# Interface replacements in a minibinder against a phage head-tail adaptor

The target is a phage head-tail adaptor.

Target sequence: MWNGSIQLGIQKEIQQNENGFEKKTYNFSEEIPAEIADTTRNDEMLGKQCGYQADISVAILSCNYHGESVFRDVATGDTYEVKRSYRTSKSMNVILTGERREHGKI

Starting binder: SRRYRRIIEAFLRIFNRRKNERYRFRSLRASSAMKEGDVTYYQFVIRAKKKGDPAIWIVQQELDVVNGKVIPLTLKAFKKGDPKPIFFNLQ

Modelled complex:
Amino acid sequence: MWNGSIQLGIQKEIQQNENGFEKKTYNFSEEIPAEIADTTRNDEMLGKQCGYQADISVAILSCNYHGESVFRDVATGDTYEVKRSYRTSKSMNVILTGERREHGKI
Amino acid sequence: SRRYRRIIEAFLRIFNRRKNERYRFRSLRASSAMKEGDVTYYQFVIRAKKKGDPAIWIVQQELDVVNGKVIPLTLKAFKKGDPKPIFFNLQ
């Protein structure tokens, strides 16, 4: 069921924070209609096996996705790193599994 | 593409008549096409205006084209500033 929207992020340029470490910033797209859901047990198990936290599951129409590595949930402002993406049967949708990023790090 | 626009507008004419709506095409944001035999499946994400509403609507269309005939499958729409999306199964 359609219930929200996301914005996809394209890395803009590598910047350094005040400590000299890399800071990644992103240009966010226009809003993309999305089905936002809790992760499944399978998503969580796969995340544990692969070393990431499966925090959110998002479905979008396939033509919207071009391999972006970050997305933002518009309603909450939270940002997520794409840890897994796959196409549904018949390639109509793409499912993104996201790991939540820290506040202030985009 | 002028061909994509013609397909998009054909879809909207069918949808508008069936659902008594007044969406008008403004611009294309994203598209894809997949041909299997005589059927081409399209996805379009467009910006549209709806009569009586000053907002821009984001409208996602899924459809088939079979021998030049547009067959609507789904429409999903929302407007910026009102995140309550609308969904139609049109089959």

All structures and outcomes here are computed rather than measured, with each effect judged by comparing predicted interfaces.

## 1. V45Q, F78V, D82E

The binder replacements V45Q, F78V and D82E are favored over the start and give the first working design. On strand 2, Q45 hydrogen-bonds to target N64, which valine only grazed. V78 gives up phenylalanine's packing against target E31 and P33, and E82 makes only light contact. Nearby, the backbone of binder P83 gains hydrogen bonds to target S5. A smaller residue at 78 may let this loop settle closer, though the effects cannot be separated.

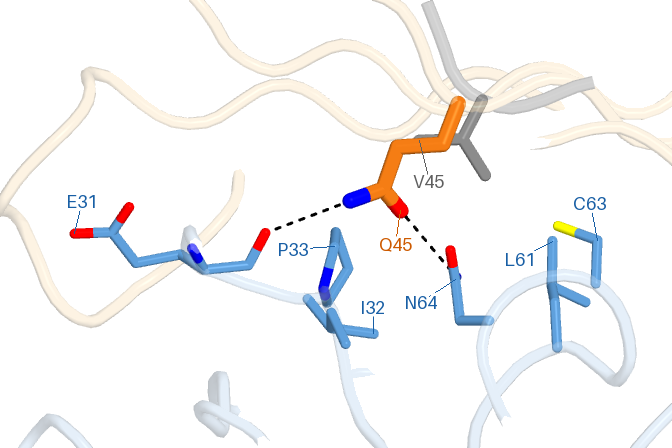
V45Q beside target L61, C63 and N64, with the old side chain gray, the new one orange and target residues blue. In every panel, a dashed line is a polar contact in that particular model; only those that persist from model to model count as bonds in the text.

## 2. A30Y, S31Y

A30Y with S31Y is strongly disfavored. In the working design, these small strand 1 residues face target C63, with A30 packed against it. The variant cannot be placed reliably, perhaps because the rings have too little room.

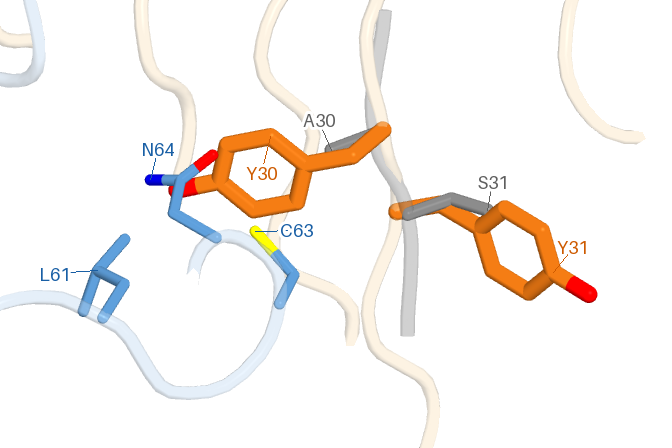
A30Y and S31Y overlaid on the earlier pose, near target L61, C63 and N64.

## 3. R47N, K80Y, G81N

Combining R47N, K80Y and G81N is heavily disfavored. Binder R47 and K80 had formed salt bridges with target E30, while the G81 backbone bonded to target E31. No dependable binding mode emerges, and removing positive charge beside this acidic patch is a plausible cause.

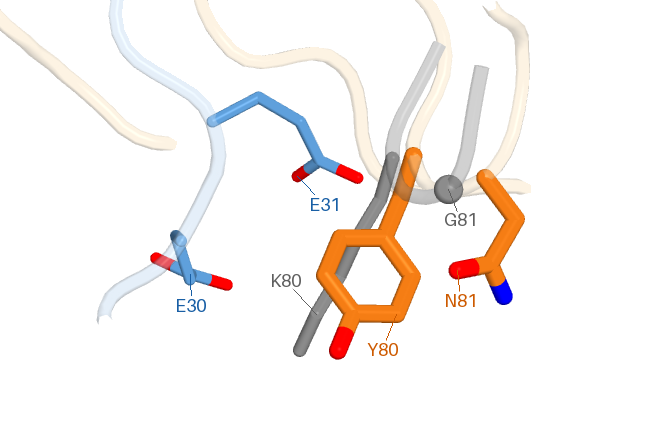
K80Y and G81N on the earlier pose, beside target E30 and E31.

## 4. Q45M, Q60V, P83V

Given Q45M, Q60V and P83V, the calculation strongly disfavors the design. M45 trades the hydrogen bond to target N64 for packing on I32, and V60 keeps little of glutamine's contact with target P33 and L61. V83 lies against target E31, without proline's contacts to target S5, V74 and A75. The binder shifts, possibly because several anchors change at once.

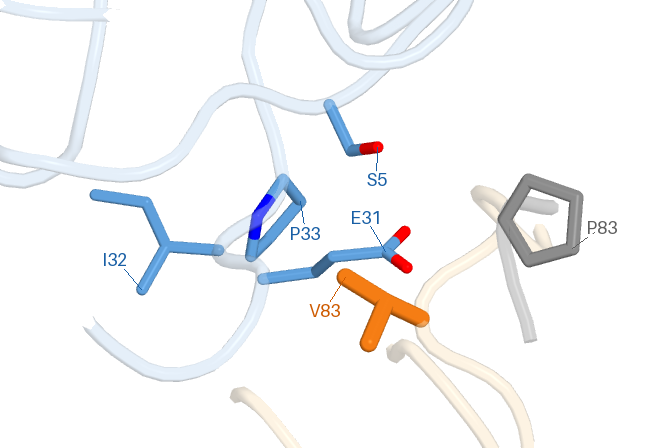
P83V near target S5, E31 and P33, with the old binder laid onto the new pose.

## 5. A30L, E82M, F87L

The set A30L, E82M and F87L is sharply disfavored. With no trustworthy pose, only the old contacts offer clues: leucine may crowd target C63 where A30 fitted, and L87 lacks the ring that rested on target W2.

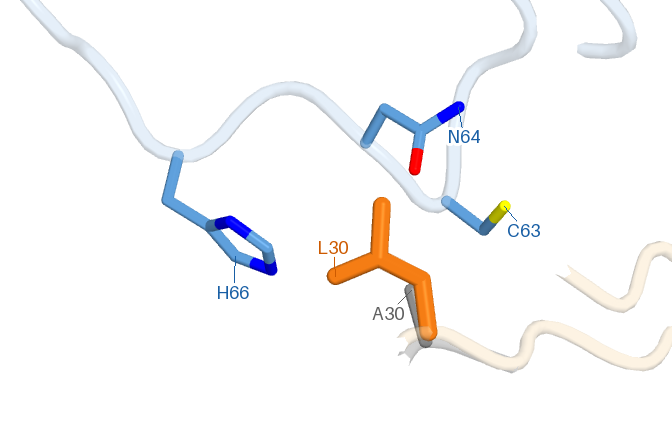
A30L superimposed on the earlier pose, near target C63, N64 and H66.

## 6. S32W, G81H, E82K

S32W, G81H and E82K are favored, and all three join the working design. Where serine only brushed target C63, W32 covers target S62, C63 and S91. Binder E36 also gains a salt bridge to target K90. H81 keeps the backbone bond to target E31 and K82 remains peripheral, so the added packing at 32 seems the likeliest contributor.

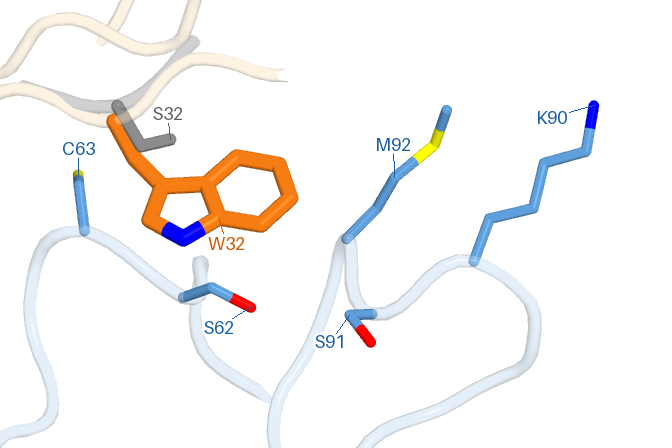
S32W with target S62, C63, K90 and S91.

## 7. W32L, K82E

Pairing W32L with K82E is strongly disfavored. The indole that lay across target S62, C63 and S91 is gone, and the charge at 82 reverses near target E31. Repulsion is conceivable, but design 1 accommodates E82. The variant's placement is uncertain, and the contacts do not settle the cause.

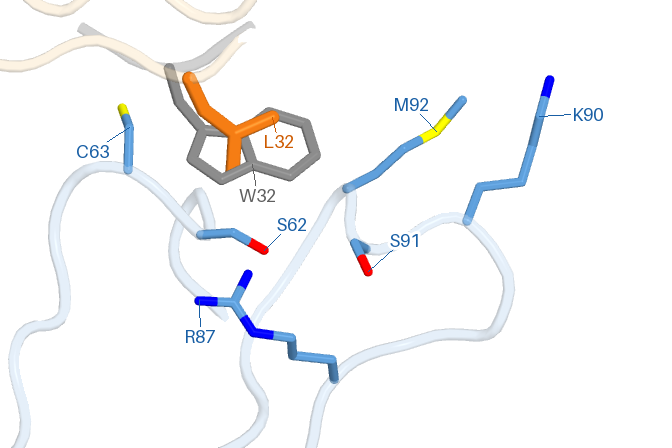
W32L near target S62, C63 and S91.

## 8. K76Q, F87V

With K76Q and F87V, the design is disfavored by a wide margin. Both original residues packed against target W2, with K76 also reaching target P33 and F87 target M1. No reliable complex is predicted, perhaps because valine is too short to cover the tryptophan as phenylalanine did.

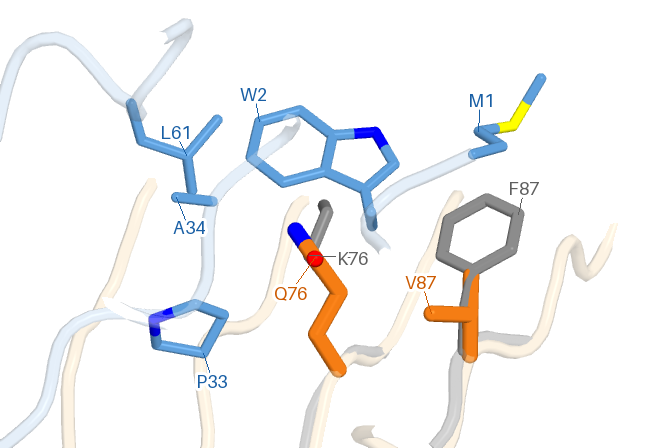
K76Q and F87V on the earlier pose, beside target M1, W2 and P33.

## 9. K82R, P85H, F87T

K82R, P85H and F87T together are heavily disfavored. P85 had rested on target N3, G4 and P33, and F87 on target M1 and W2. Neither successor holds a steady contact, and R82 only skims target E31. The backbone bonds from binder H81 and P83 also disappear, suggesting that nonpolar packing helps hold the loop in place.

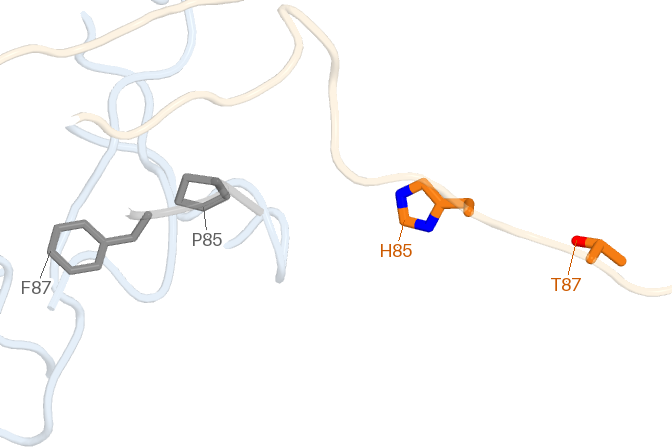
P85H and F87T with the old binder laid onto the new pose and no target residue close enough to draw.

## 10. S31N, W32F

S31N plus W32F is disfavored, though less severely than design 9. N31 touches target C63 as lightly as serine did. F32 retains packing on target C63 and S91 but loses S62, which may account for the setback.

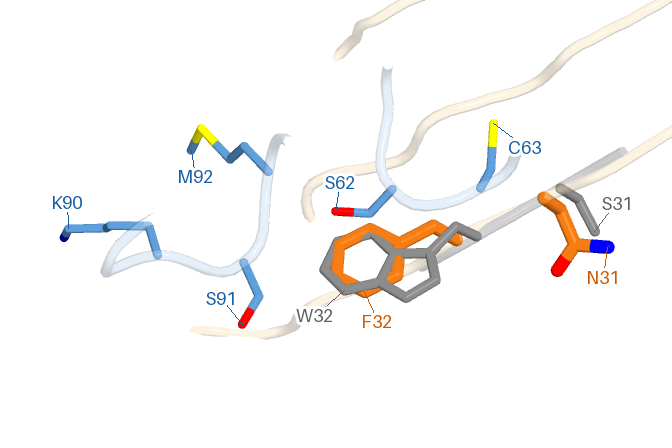
W32F and S31N beside target S62, C63 and S91.

## 11. Y41R, E62I, K76Y

Introducing Y41R, E62I and K76Y is strongly disfavored. The original residues packed against target M92, L61 and the W2/P33 patch, respectively, and the variant has no well-defined pose. Arginine may be a poorer partner for methionine than an aromatic ring, or tyrosine may be too bulky at 76.

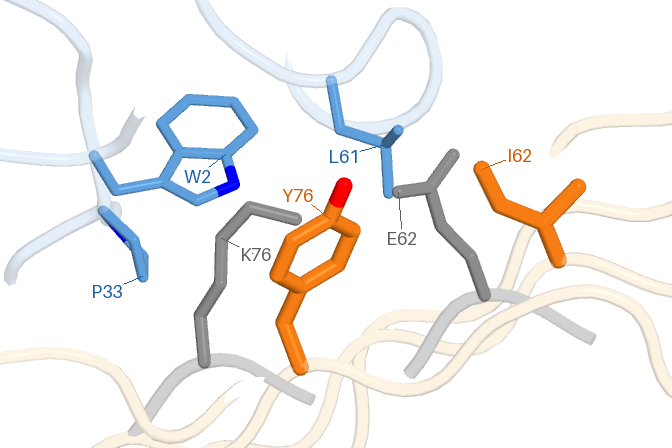
K76Y and E62I near target W2, P33 and L61.

## 12. A30G, W32G, Q45A

For A30G, W32G and Q45A, the calculation is sharply unfavorable. Trimming these side chains removes packing around target C63 and Q45's hydrogen bond to target N64. The binder shifts, gaining contacts with target M92 but losing its loop's bonds to target S5 and E31. Glycines may also loosen strand 1.

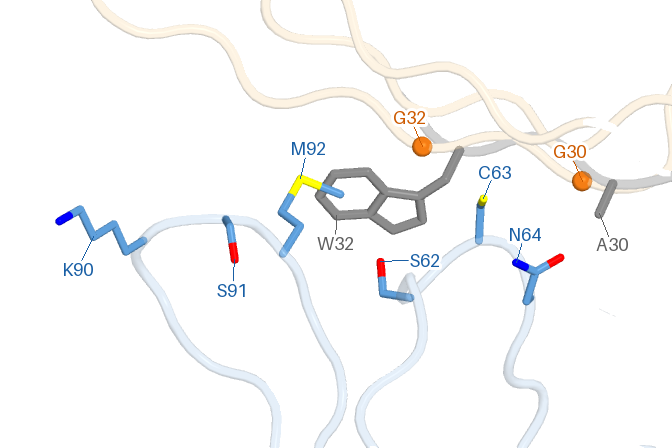
W32G and A30G with target S62, C63, N64 and M92.

## 13. Q43I, K76I

The pair Q43I and K76I is heavily disfavored. Q43 had hydrogen-bonded to the target backbone at S62, C63 and M92, which an isoleucine side chain cannot do. That could explain why no convincing pose appears, although a β-branched residue at 76 may also fit poorly against target W2 and P33.

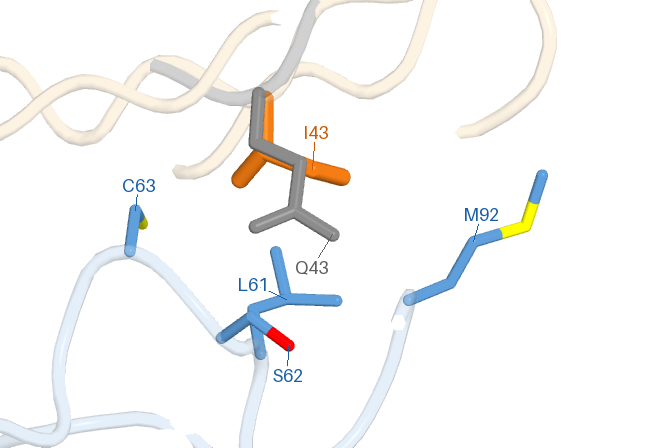
Q43I overlaid on the earlier pose, among target L61, S62, C63 and M92.

## 14. W32H, K76L, K82L

W32H, K76L and K82L are disfavored by a large margin. H32 still packs against target S62 and C63 and bonds to the S91 backbone, while L76 still meets target W2 and P33. The trouble may lie in the loop, where L82 has no lasting contact and binder H81 and P83 lose their backbone bonds to target E31 and S5.

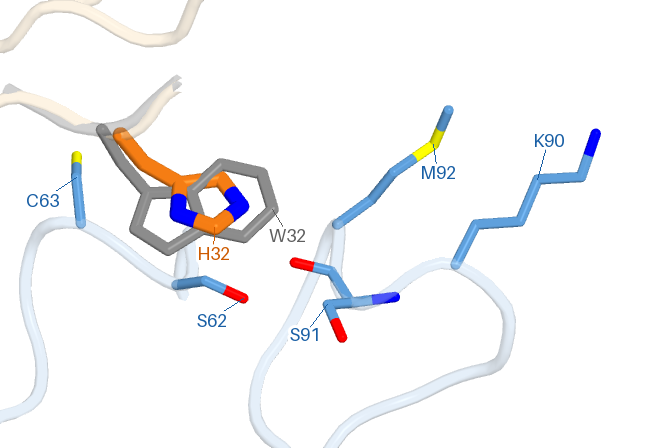
W32H beside target S62, C63 and S91.

## 15. W32L, K76A

W32L with K76A is favored, and both are carried into the working design. L32 keeps the packing on target S62 and C63, and even alanine at 76 reaches target W2 and P33. Binder R29 gains packing on target E30, while binder E36 loses its salt bridge to target K90.

Design 7 also contains W32L, so the accompanying replacements matter. Alanine may allow a closer fit than lysine, but K76A is not tested alone.

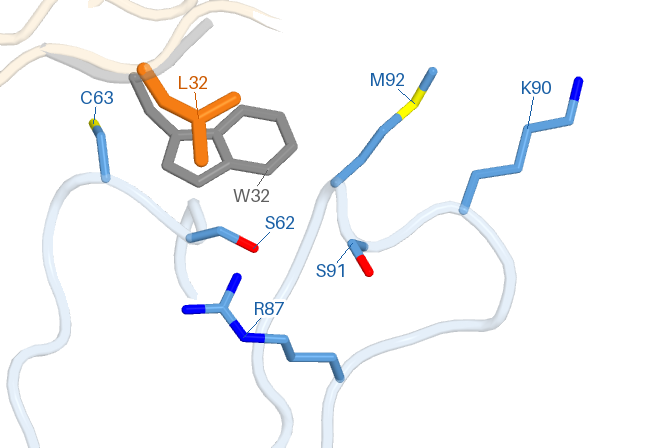
W32L alongside target S62, C63 and K90.

## 16. Q43H, Q60M, K79D

Together, Q43H, Q60M and K79D are strongly disfavored. Histidine may not reproduce Q43's bonds to the target backbone, and methionine lacks the amide with which Q60 bonded to target N64. K79 had no stable contact to lose. The new pose is too uncertain to confirm either explanation.

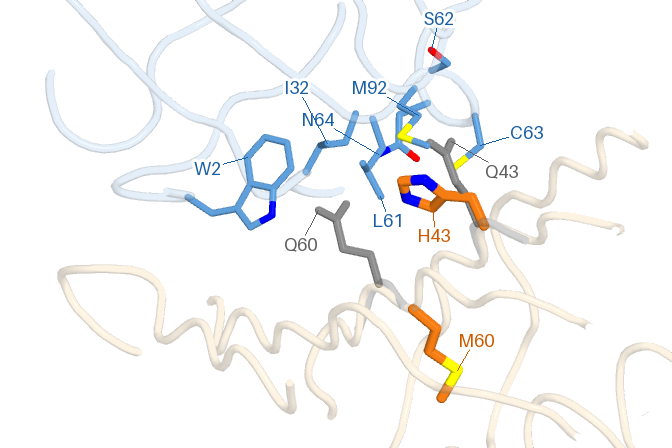
Q43H and Q60M on the earlier pose, near target L61, C63, N64 and M92.

## 17. S31T, A76L, P83L

The design carrying S31T, A76L and P83L is sharply disfavored. T31 stays marginal, and L76 merely grazes target M1 and W2 where alanine had packed on W2 and P33. L83 retains target V74 but loses A75 and the bonds to S5. The pose shifts, consistent with proline's rigid ring having helped to shape the loop.

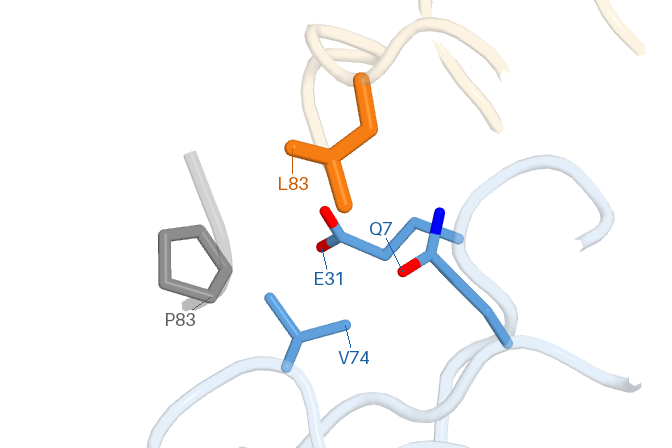
P83L near target Q7, E31 and V74, with the old binder laid onto the new pose.

## 18. S31I, A76V, V78A

S31I, A76V and V78A are heavily disfavored. I31 adds little at target C63, and V76 keeps target W2 but loses P33. V78 packs against target E31 and P33 in the working design, whereas alanine appears too short to reach them. Binder P83 also loses its bonds to target S5.

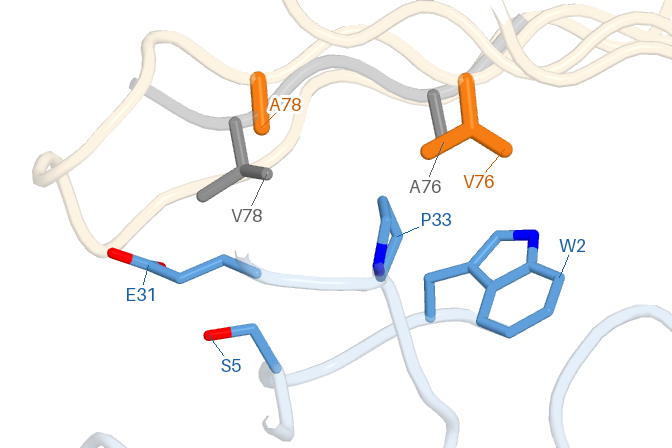
A76V and V78A with target W2, S5, E31 and P33.

## 19. I58N, Q60L, A76Y

With I58N, Q60L and A76Y, the design is strongly disfavored. I58 had packed against target E30, and Q60 had combined packing on target P33 and L61 with a bond to N64. No credible pose results, perhaps because those contacts suffer while tyrosine crowds target W2.

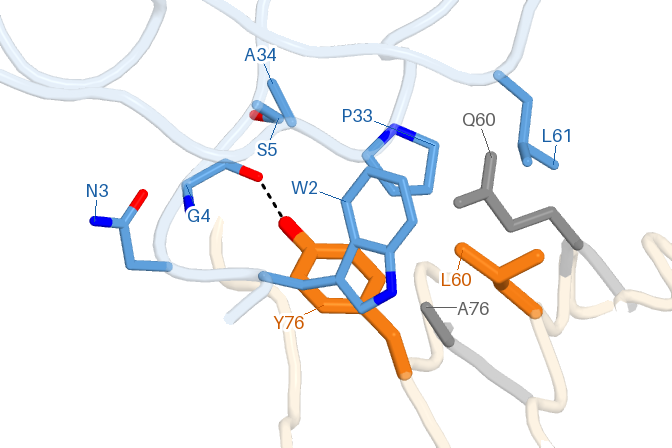
Q60L and A76Y near target W2, P33 and L61.

## What the predictions favor

Design 15 is the best overall and is strongly favored over the start. It carries S32L, V45Q, K76A, F78V, G81H and D82K.

Final binder: SRRYRRIIEAFLRIFNRRKNERYRFRSLRASLAMKEGDVTYYQFQIRAKKKGDPAIWIVQQELDVVNGKVIPLTLAAVKKHKPKPIFFNLQ

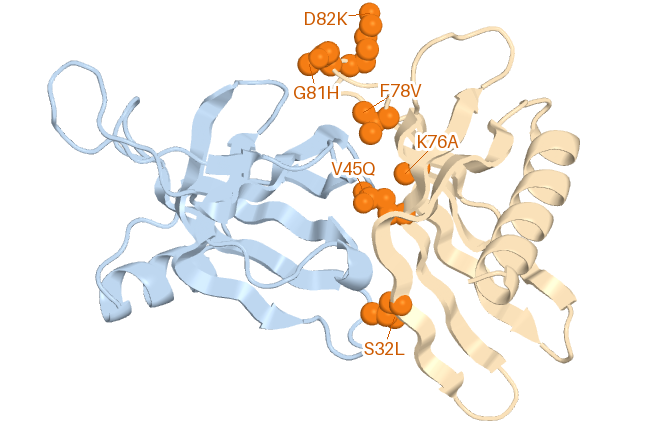
The final complex, with the target pale blue, the binder pale orange and side chains that differ from the start as orange spheres.

Because the replacements come in groups, preferences at single positions are inferences. Around target L61 to N64 and M92, the predictions favor glutamines at binder positions 43, 45 and 60, whose amides can supply hydrogen bonds. Packing there comes from a small A30, an aromatic Y41, and leucine or tryptophan at 32, depending on the other replacements.

At target E30, they favor a positive partner in binder R47, with I58 packed alongside. Around target W2 and P33, they favor closely fitting nonpolar residues: alanine at 76, valine at 78, proline at 85 and phenylalanine at 87. The binder loop contributes through its backbone, with H81 bonding to target E31 and P83 to target S5.

The calculation disfavors designs that put bulk at 30 or tyrosine at 76, strip strand 1 down to glycines, replace the interface glutamines, remove positive charge near target E30, or give up the loop prolines or the ring at 87.